# Designing a minibinder against RNA polymerase sigma factor SigI

The target is RNA polymerase sigma factor SigI from Bacillaceae.

Target sequence: MLKRLLKKEEHYLSIEETIALIQKGDKDKENQFIKEYMPFIRKTTSTVCKRYIHAKQDDEFSIALIAFNEAIQQYSPDKGSSFLSFASLVIRRRIIDYIRQEQRRRVTLSMDYTEEYMENMENLAEVEASFKDYELSLEAEYRREEILHLKEQLTGYGITLTEVAEQSPKHTDARENMLEIAKVILAHDHFKTYLNEKKRLPIKKLTEKIDMSRKTIERNRKYIITLCIVLMEDYRYIQEYLKGWIS

Starting binder: MSRREKFEELRQRFESMSPTEALAEAAEIEEELEGSDDDEDLELLELLKDIMADIVPALLGRAR

Structure prediction before any mutation:
């Protein structure tokens, strides 16, 4: 018992340190890491699949393994998100892709494509409209998963979406001020680290860096933290919705 | 009233709420239905997730 505990502590690397070594080509660490995080991959797969009637999880889990490996290779700590947070997003997108492709394939295979049906589909505008509707549905699905992921991240901070709405400033200039605070936090590594580790804003040091009262930052802290998460995480579809404002 | 018609009416009701009201009511419904295996309850939970996907980004953007 004691030897195992001491060995475990002596050789422990952070997840992010392990990813960096794997990205440099350490195949033994890559295999060990994937095996170690198999329960995470399975849980993430199950969580997504339970939202879909036809998901059997065997194929979806194989997709999730591939996606987890892709997340290992693509991960960068620069924005401030953790690896597991990033990997969860990558896995969810790939599973949704697979489920949606299987749904589309089943519809196509079950259709009786006659010449009359194909002639009715010859109108290019009708074909383009059908593809646009499919893409909009898929984008809405991705955005939904990002919102669910955001809600989970906020739980780690002890924050609910209702509380974020309550602290949301009513006026545009106040919202711009809070966004600027979030950008200041993310421009400085020690602020990002503090936020990620302590799960709260470094208010004292922030007030030394920005011209804003501690009371104002405290009153809006849940909104500011949420903006930080949205800017740190790979929330492509939330960020697309906010395009022009956050950029 | 059909299930589809009930859900469409409910979606319209949520769209007429403020973001704070909608999120608070969604949270109450989610808590009440936690662990349910009833088909209608599960479908309602999915509708709430769709509604949140529209509300939360708007909450974080420019004021309205």
């Amino acid at each position: 018992m004691l030897k195992r505990l001491l060995k475990k502590e002596e050789h422990y690397l952070s997840i992010e340190e392990t990813i960096a070594l794997i990205q440099k080509g350490d195949k033994d660490k890559e295999n060990q890491f994937i095996k170690e995080y198999m329960p995470f991959i399975r849980k993430t797969t199950s969580t997504v699949c339970k939202r879909y009637i036809h998901a059997k999880q065997d194929d979806e889990f194989s997709i999730a393994l591939i996606a987890f490996n892709e997340a290992i290779q693509q991960y960068s700590p620069d924005k401030g998100s953790s690896f597991l947070s990033f990997a969860s997003l990558v896995i969810r997108r790939r599973i949704i892709d697979y489920i949606r492709q299987e749904q589309r394939r089943r519809v196509t295979l079950s259709m009786d494509y006659t010449e009359e049906y194909m002639e009715n589909m010859e109108n290019l505008a009708e074909v383009e409209a059908s593809f646009k509707d499919y893409e909009l549905s898929l984008e809405a699905e991705y955005r939904r998963e990002e919102i669910l992921h955001l809600k989970e991240q906020l739980t780690g901070y002890g924050i609910t979406l209702t509380e974020v709405a309550e602290q949301s400033p009513k006026h545009t200039d106040a919202r711009e001020n809070m966004l600027e605070i979030a950008k200041v936090i993310l421009a400085h590594d020690h602020f990002k680290t503090y936020l990620n580790e302590k799960k709260r804003l470094p208010i004292k040091k922030l007030t030394e860096k920005i011209d804003m009262s501690r009371k104002t930052i405290e009153r809006n802290r849940k909104y500011i933290i949420t903006l930080c998460i949205v800017l740190m995480e790979d929330y492509r579809y939330i960020q697309e919705y906010l395009k022009g404002w956050i950029s | 009233m059909s299930r589809r018609e009930k859900f469409e009416e409910l979606r319209q009701r949520f769209e007429s709420m403020s973001p704070t009201e909608a999120l608070a009511e969604a949270a109450e419904i989610e808590e009440e239905l936690e662990g349910s295996d009833d088909d209608e309850d599960l479908e309602l939970l999915e509708l709430l997730k769709d509604i949140m996907a529209d509300i939360v980004p708007a909450l974080l953007g420019r004021a309205r």

All structures and outcomes here are computed predictions, and none has been measured.

## The binder's tail and the helices before it

The first candidate combines Met52Trp and Arg62His, and is predicted to bind far worse than the starting design, which serves as the reference until something beats it. In the binder's third helix, Met52 only grazes target Ile147 and Leu161, whereas Trp52 presses against both and against Arg144. In the tail loop, His62 stays against target Trp245 and hydrogen-bonds to it, giving up the arginine's bond to the Gly244 backbone. The indole may be too bulky, or the backbone bond may matter, but the pair cannot be separated.

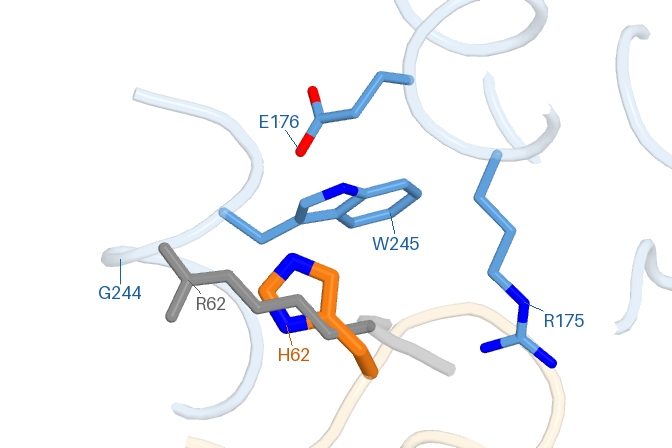
Arg62His near target Gly244 and Trp245, with the old side chain gray, the new one orange and target residues blue. Throughout, dashed lines are the polar contacts of just the one model drawn; some don't hold up in repeat predictions, and the text doesn't count them.

Ala63Pro, also in the tail, gives a predicted gain and becomes the reference. Alanine touches only target His171, while proline also lies against Lys170, Thr172 and Arg175, and the backbone of binder Ala58 picks up a hydrogen bond to Arg175. Proline restricts the backbone, which may help this version of the tail settle against the target.

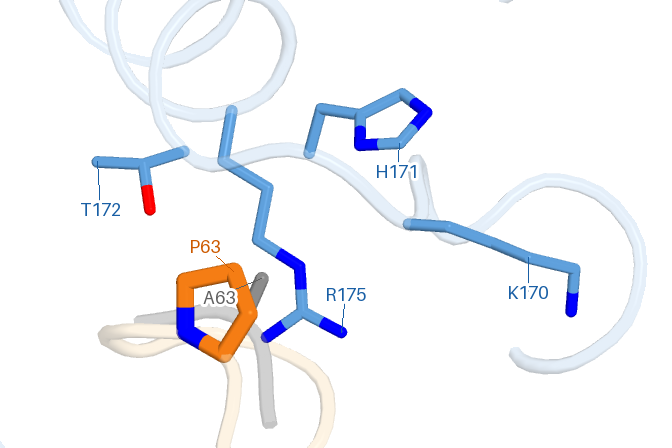
Ala63Pro beside target Lys170, His171, Thr172 and Arg175.

Leu23Phe, in the binder's second helix, scores below the reference. The ring keeps leucine's contacts with target Leu161 and Thr162 and extends to Ala165. However, binder Ala24 loses its backbone hydrogen bond to Thr162, and binder Glu30 its salt bridge to Lys151. The larger side chain probably nudges the helix out of place.

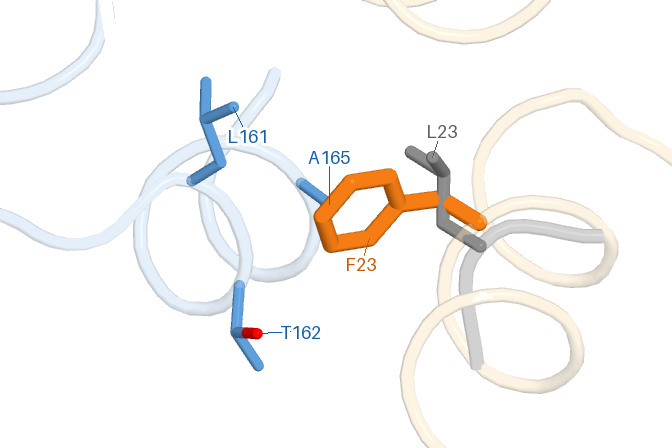
Leu23Phe by target Leu161, Thr162 and Ala165, with the old binder laid onto the new pose.

Thr20Val, Met52Gln and Leu59Val together are predicted to bind better, and all three carry forward. Val20 replaces threonine's hydroxyl with a methyl and touches target Ala165 as well as Glu166. Gln52 turns a marginal nonpolar contact into a hydrogen bond with target Lys151. Val59 nestles against target Val164 and Ala165, keeping backbone bonds to Ser168 and Arg175 but dropping the one to Tyr223. Each is chemically plausible, and none can take the credit alone.

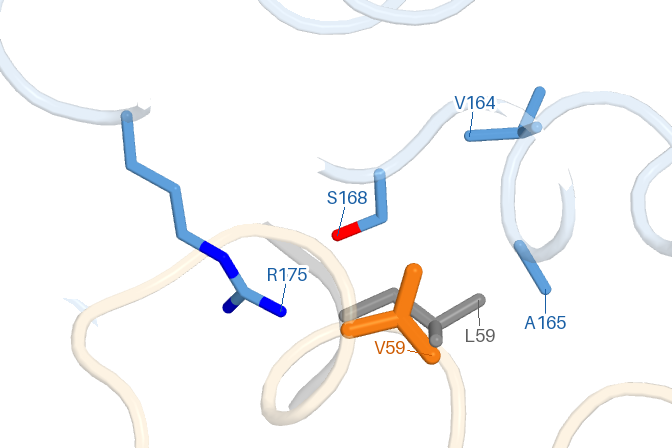
Leu59Val among target Val164, Ala165, Ser168 and Arg175.

Pro57Ile, in the third helix, leaves predicted binding about level, so the reference stays. Proline touches only target Tyr241, and isoleucine also reaches Arg143, Ile238 and Leu242. Meanwhile binder Glu46 and Lys49 stop resting against target Arg144, so the new packing may be offset further up the helix.

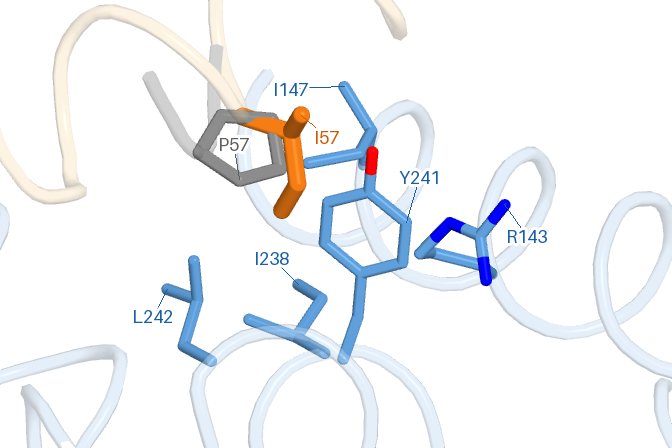
Pro57Ile with target Arg143, Ile238, Tyr241 and Leu242.

Pro63Ala restores the original tail residue with no real predicted change, and proline is kept. In this reference Pro63 contacts target Thr172 and Arg175, while alanine retains only Thr172. Proline's earlier advantage seems to depend on the rest of the interface, which has since changed at positions 20, 52 and 59.

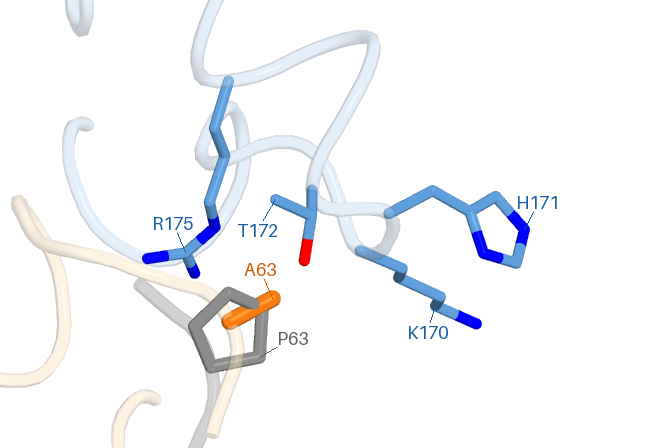
Pro63Ala next to target Thr172 and Arg175.

## The nonpolar groove and its rim

Val20Leu, Val56Lys and Leu60Trp bring a large predicted loss, and the binder adopts a different pose. In the reference, binder Val56 sits against target Ile147 and Leu161, and binder Leu60 against Tyr223, Thr226 and Leu227. Neither Lys56 nor Trp60 finds a stable contact, and Leu20 leaves target Ala165 and Glu166 to brush Ile147, Leu150 and Leu161. A charge and a bulky ring in this nonpolar groove are both likely culprits, though neither is tested alone.

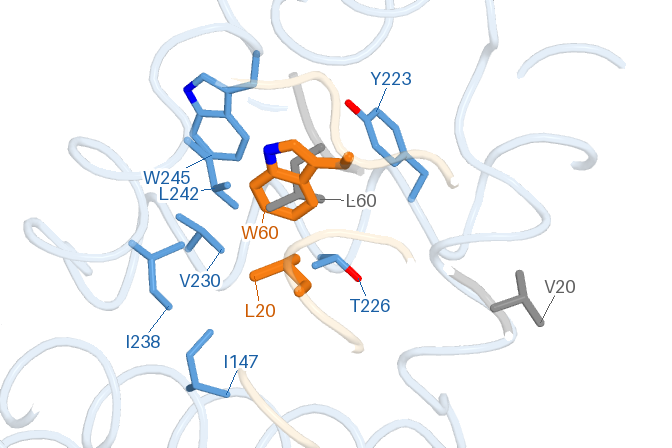
Leu60Trp and Val20Leu, shown with target Ile147, Tyr223, Thr226 and Trp245.

With Ala24Arg, Asp50Glu and Pro57Ile, the candidate scores about even with the reference and is set aside. Arg24 keeps the backbone bond to target Thr162 and adds a salt bridge to Glu166, and Ile57 again spreads beyond target Tyr241 to Arg143, Ile238 and Leu242. Glu50 touches target Arg144 without the salt bridge that aspartate makes, and binder Glu46 loses its bridge to that arginine too. The gains and losses may simply cancel.

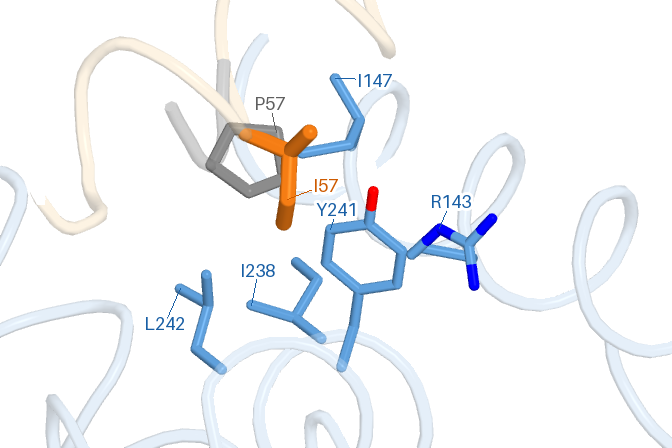
Pro57Ile facing target Arg143, Ile238, Tyr241 and Leu242.

Leu23Ser is predicted to bind far worse. Serine can hydrogen-bond to target Thr162, but it gives up leucine's packing against both Thr162 and Leu161. Taken with the phenylalanine result, this suggests that position 23 needs a medium-sized side chain, long enough to cover that surface without crowding it.

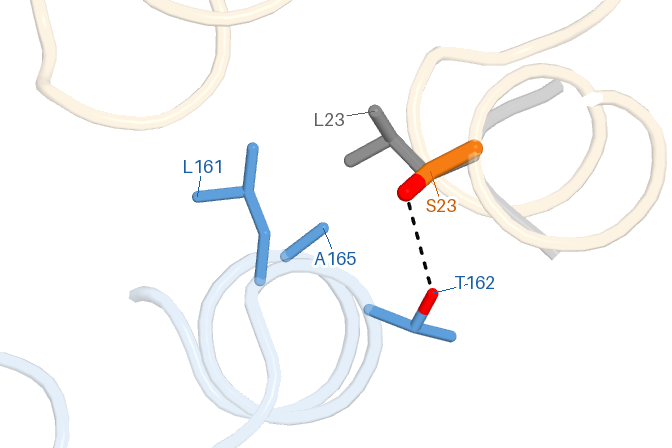
Leu23Ser beside target Leu161, Thr162 and Ala165.

The combination of Val20Ser, Leu42Ala and Ala58Leu comes out as a predicted loss. Ser20 only skims target Ala165 and Glu166, where valine sits firmly, and Ala42 forfeits leucine's faint contact with target Ile53. Leu58 keeps its backbone bond to target Arg175 and adds contact with Tyr241. The two smaller side chains may give away more than the larger one recovers.

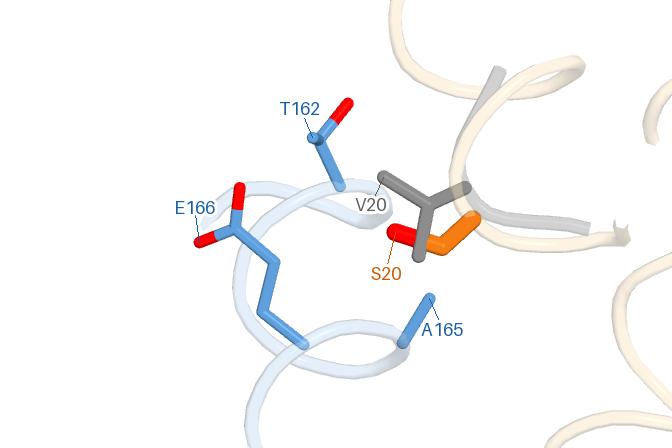
Val20Ser near target Thr162, Ala165 and Glu166.

## The third helix and the target's basic side chains

Lys49Leu paired with Pro57Ile scores above the reference and replaces it. Leu49 lies against target Arg144 and Leu148 just as lysine does, but brings no positive charge to an already basic surface. Ile57 here touches only target Tyr241, as proline does. Since Pro57Ile alone makes no difference on the same reference, Lys49Leu is the likelier source of the gain, perhaps by easing repulsion while keeping nonpolar contact.

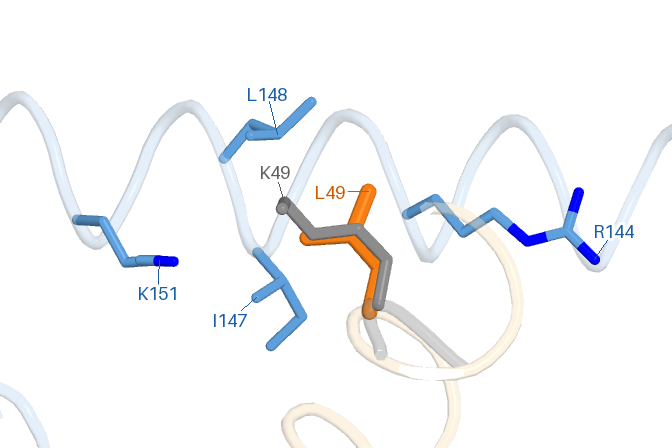
Lys49Leu against target Arg144 and Leu148, with Ile147 and Lys151 nearby.

Predicted binding falls sharply with Leu23Asn, Ala53Trp and Gly61Tyr. Asn23 still meets target Leu161 and Thr162. Trp53 extends beyond alanine's partners, target Arg143 and Ile147, to Tyr237, Ile238 and Tyr241. In the tail, Tyr61 leans on target Leu242 and Trp245 but loses glycine's backbone bond to Arg175, and binder Val59 pulls away from Tyr223. The added rings may disturb how the helix end and tail are seated.

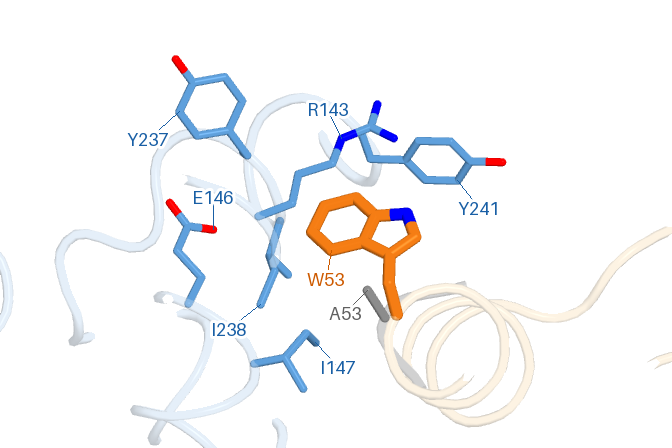
Ala53Trp among target Arg143, Ile147, Tyr237, Ile238 and Tyr241.

Val56Tyr with Gly61Leu scores far below the reference. Tyr56 keeps valine's contacts with target Ile147 and Leu161, adds Leu150 and Val164, and hydrogen-bonds to Thr226. Leu61 retains the backbone bond to target Arg175 and touches Tyr241 and Leu242. Yet binder residues 24, 58 and 59 lose backbone bonds to target Thr162, Arg175 and Tyr223, respectively. One reading is that the extra bulk wedges the partners apart.

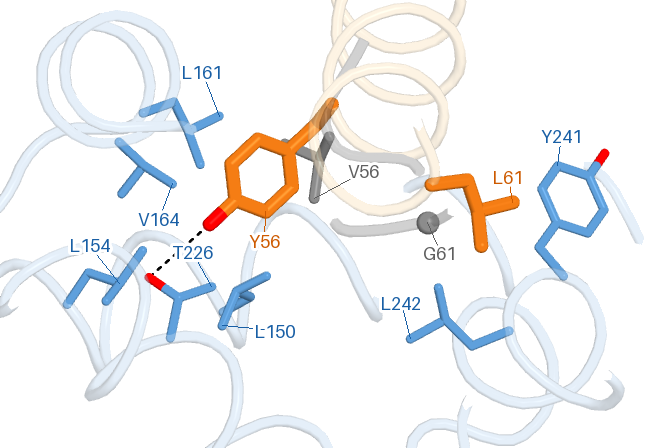
Val56Tyr and Gly61Leu with target Leu150, Leu161, Val164, Thr226, Tyr241 and Leu242.

Glu30Lys and Leu42Glu are together predicted to bind worse. In the second helix, Glu30 forms a salt bridge with target Lys151, and Lys30 puts a like charge there instead. Leu42 now rests against target Arg51 and Ile53, which glutamate hardly reaches. Repulsion and lost packing could each contribute.

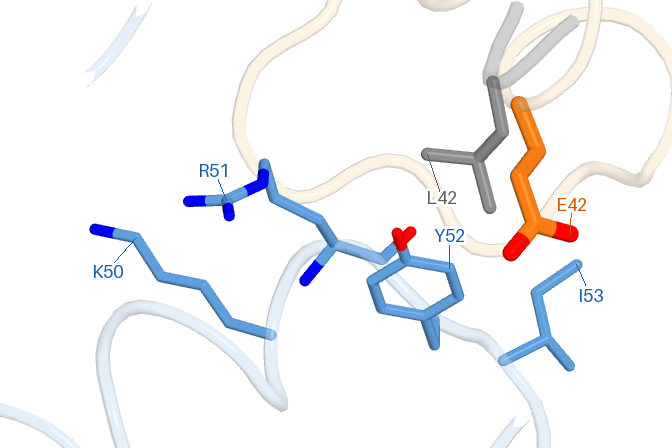
Leu42Glu near target Lys50, Arg51, Tyr52 and Ile53.

Ala53Gln plus Ile57Met makes little predicted difference, and neither is kept. Gln53 preserves alanine's contacts with target Arg143 and Ile147 and adds a hydrogen bond to Arg143. Met57 reaches target Ile238 as well as Tyr241, while binder Asp50 stops packing against Arg144. Both positions appear to have room for a longer, flexible side chain, with no evident reward.

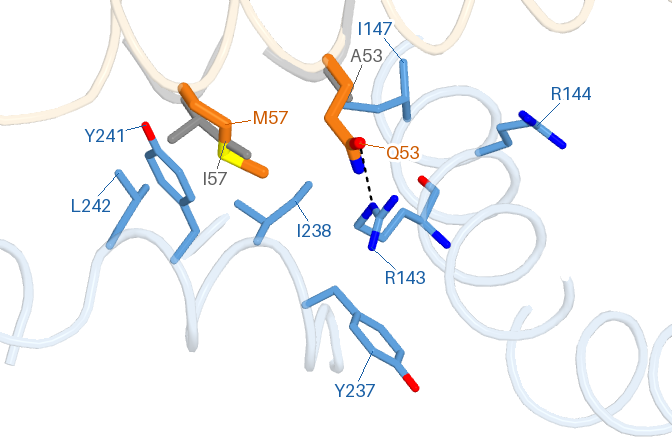
Ile57Met and Ala53Gln by target Arg143, Ile147, Ile238 and Tyr241.

Leu49Ile scores on a par with the reference, so leucine stays. Isoleucine holds the same contacts with target Arg144 and Leu148 and adds Ile147. That fits the idea that an uncharged aliphatic side chain matters more here than its exact branching.

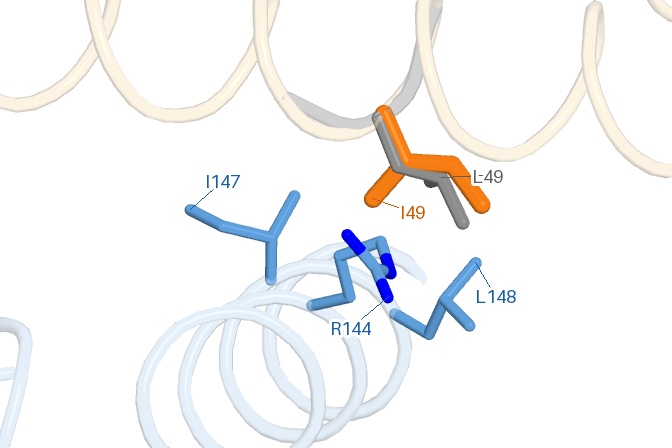
Leu49Ile alongside target Arg144, Ile147 and Leu148.

## The outer edge and the helical contacts

Leu42Met is neutral in predicted binding and is not adopted. Methionine keeps leucine's contact with target Ile53 but lets go of Arg51. Touching that arginine therefore seems dispensable, at least when position 42 stays nonpolar and similar in size.

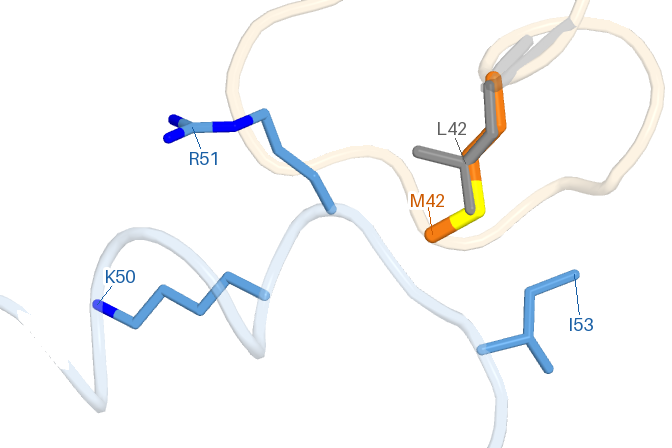
Leu42Met near target Lys50, Arg51 and Ile53.

Leu23Asn, Ala53Leu and Ala58Ile score about the same as the reference, which remains in place. Asn23, close to leucine in shape, keeps the contacts with target Leu161 and Thr162 and hydrogen-bonds to the Leu161 backbone. Leu53 stays against target Arg143 and trades Ile147 for Ile238, while Ile58 preserves the backbone bond to Arg175. Asparagine is tolerated in this setting, which points toward Ala53Trp or Gly61Tyr as the cause of the earlier large loss.

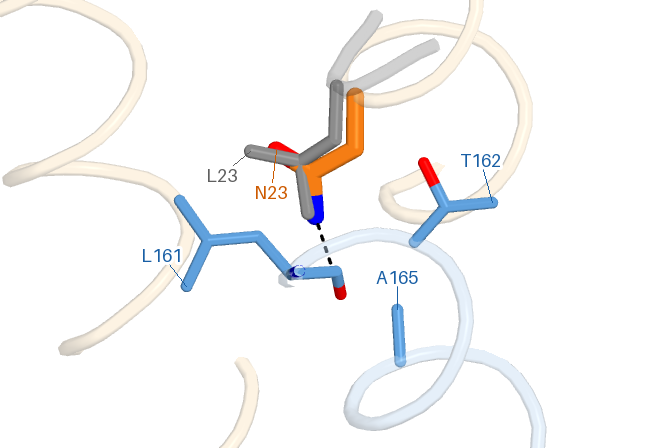
Leu23Asn beside target Leu161, Thr162 and Ala165.

## What SigI wants from a binder

The best design is the reference set by Lys49Leu and Pro57Ile, which also carries Thr20Val, Met52Gln, Leu59Val and Ala63Pro. It is predicted to bind far better than the start, with a confidently modelled interface.

Final binder: MSRREKFEELRQRFESMSPVEALAEAAEIEEELEGSDDDEDLELLELLLDIQADIVIAVLGRPR

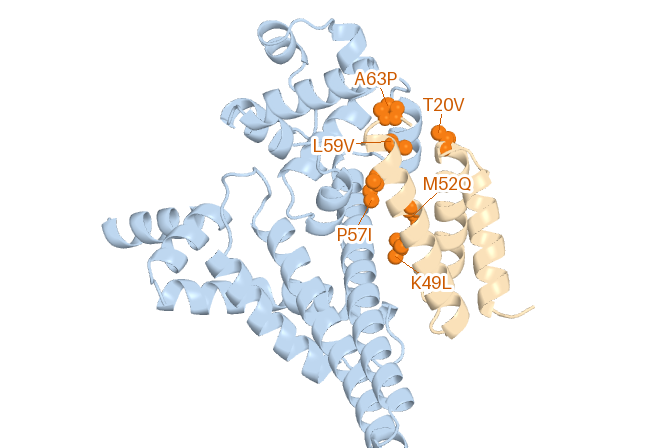
The final complex, with the target pale blue, the binder pale orange and side chains that differ from the start as orange spheres.

The predictions favor modest aliphatic side chains at the center. Binder Val56 meets target Ile147 and Leu161, Val59 meets Ala165 and Tyr223, and Leu60 meets Tyr223, Thr226 and Leu227. On the second helix, valine suits position 20 against target Ala165 and Glu166, and position 23 prefers something leucine-sized over Leu161 and Thr162.

Along the target's basic rim, the favored pattern is acidic or uncharged. Binder Glu30 and Gln52 engage target Lys151, Glu46 and Asp50 pair with Arg144, and Asp50 also pairs with Arg143. Leucine or isoleucine fits at 49. At the far end, the backbone of binder residues 58, 59 and 61 hydrogen-bonds to target Arg175, and the best design keeps glycine at 61. Binder positions 42, 53, 57 and 63 accept some variation.

The predictions argue against serine or phenylalanine at binder position 23. Less certainly, because these mutations come in groups, they also disfavor lysine at 30, 49 or 56 and large side chains at 56, 60 or 61. Every candidate that adds a tryptophan, tyrosine or phenylalanine scores below its reference, even when the ring touches more of the target.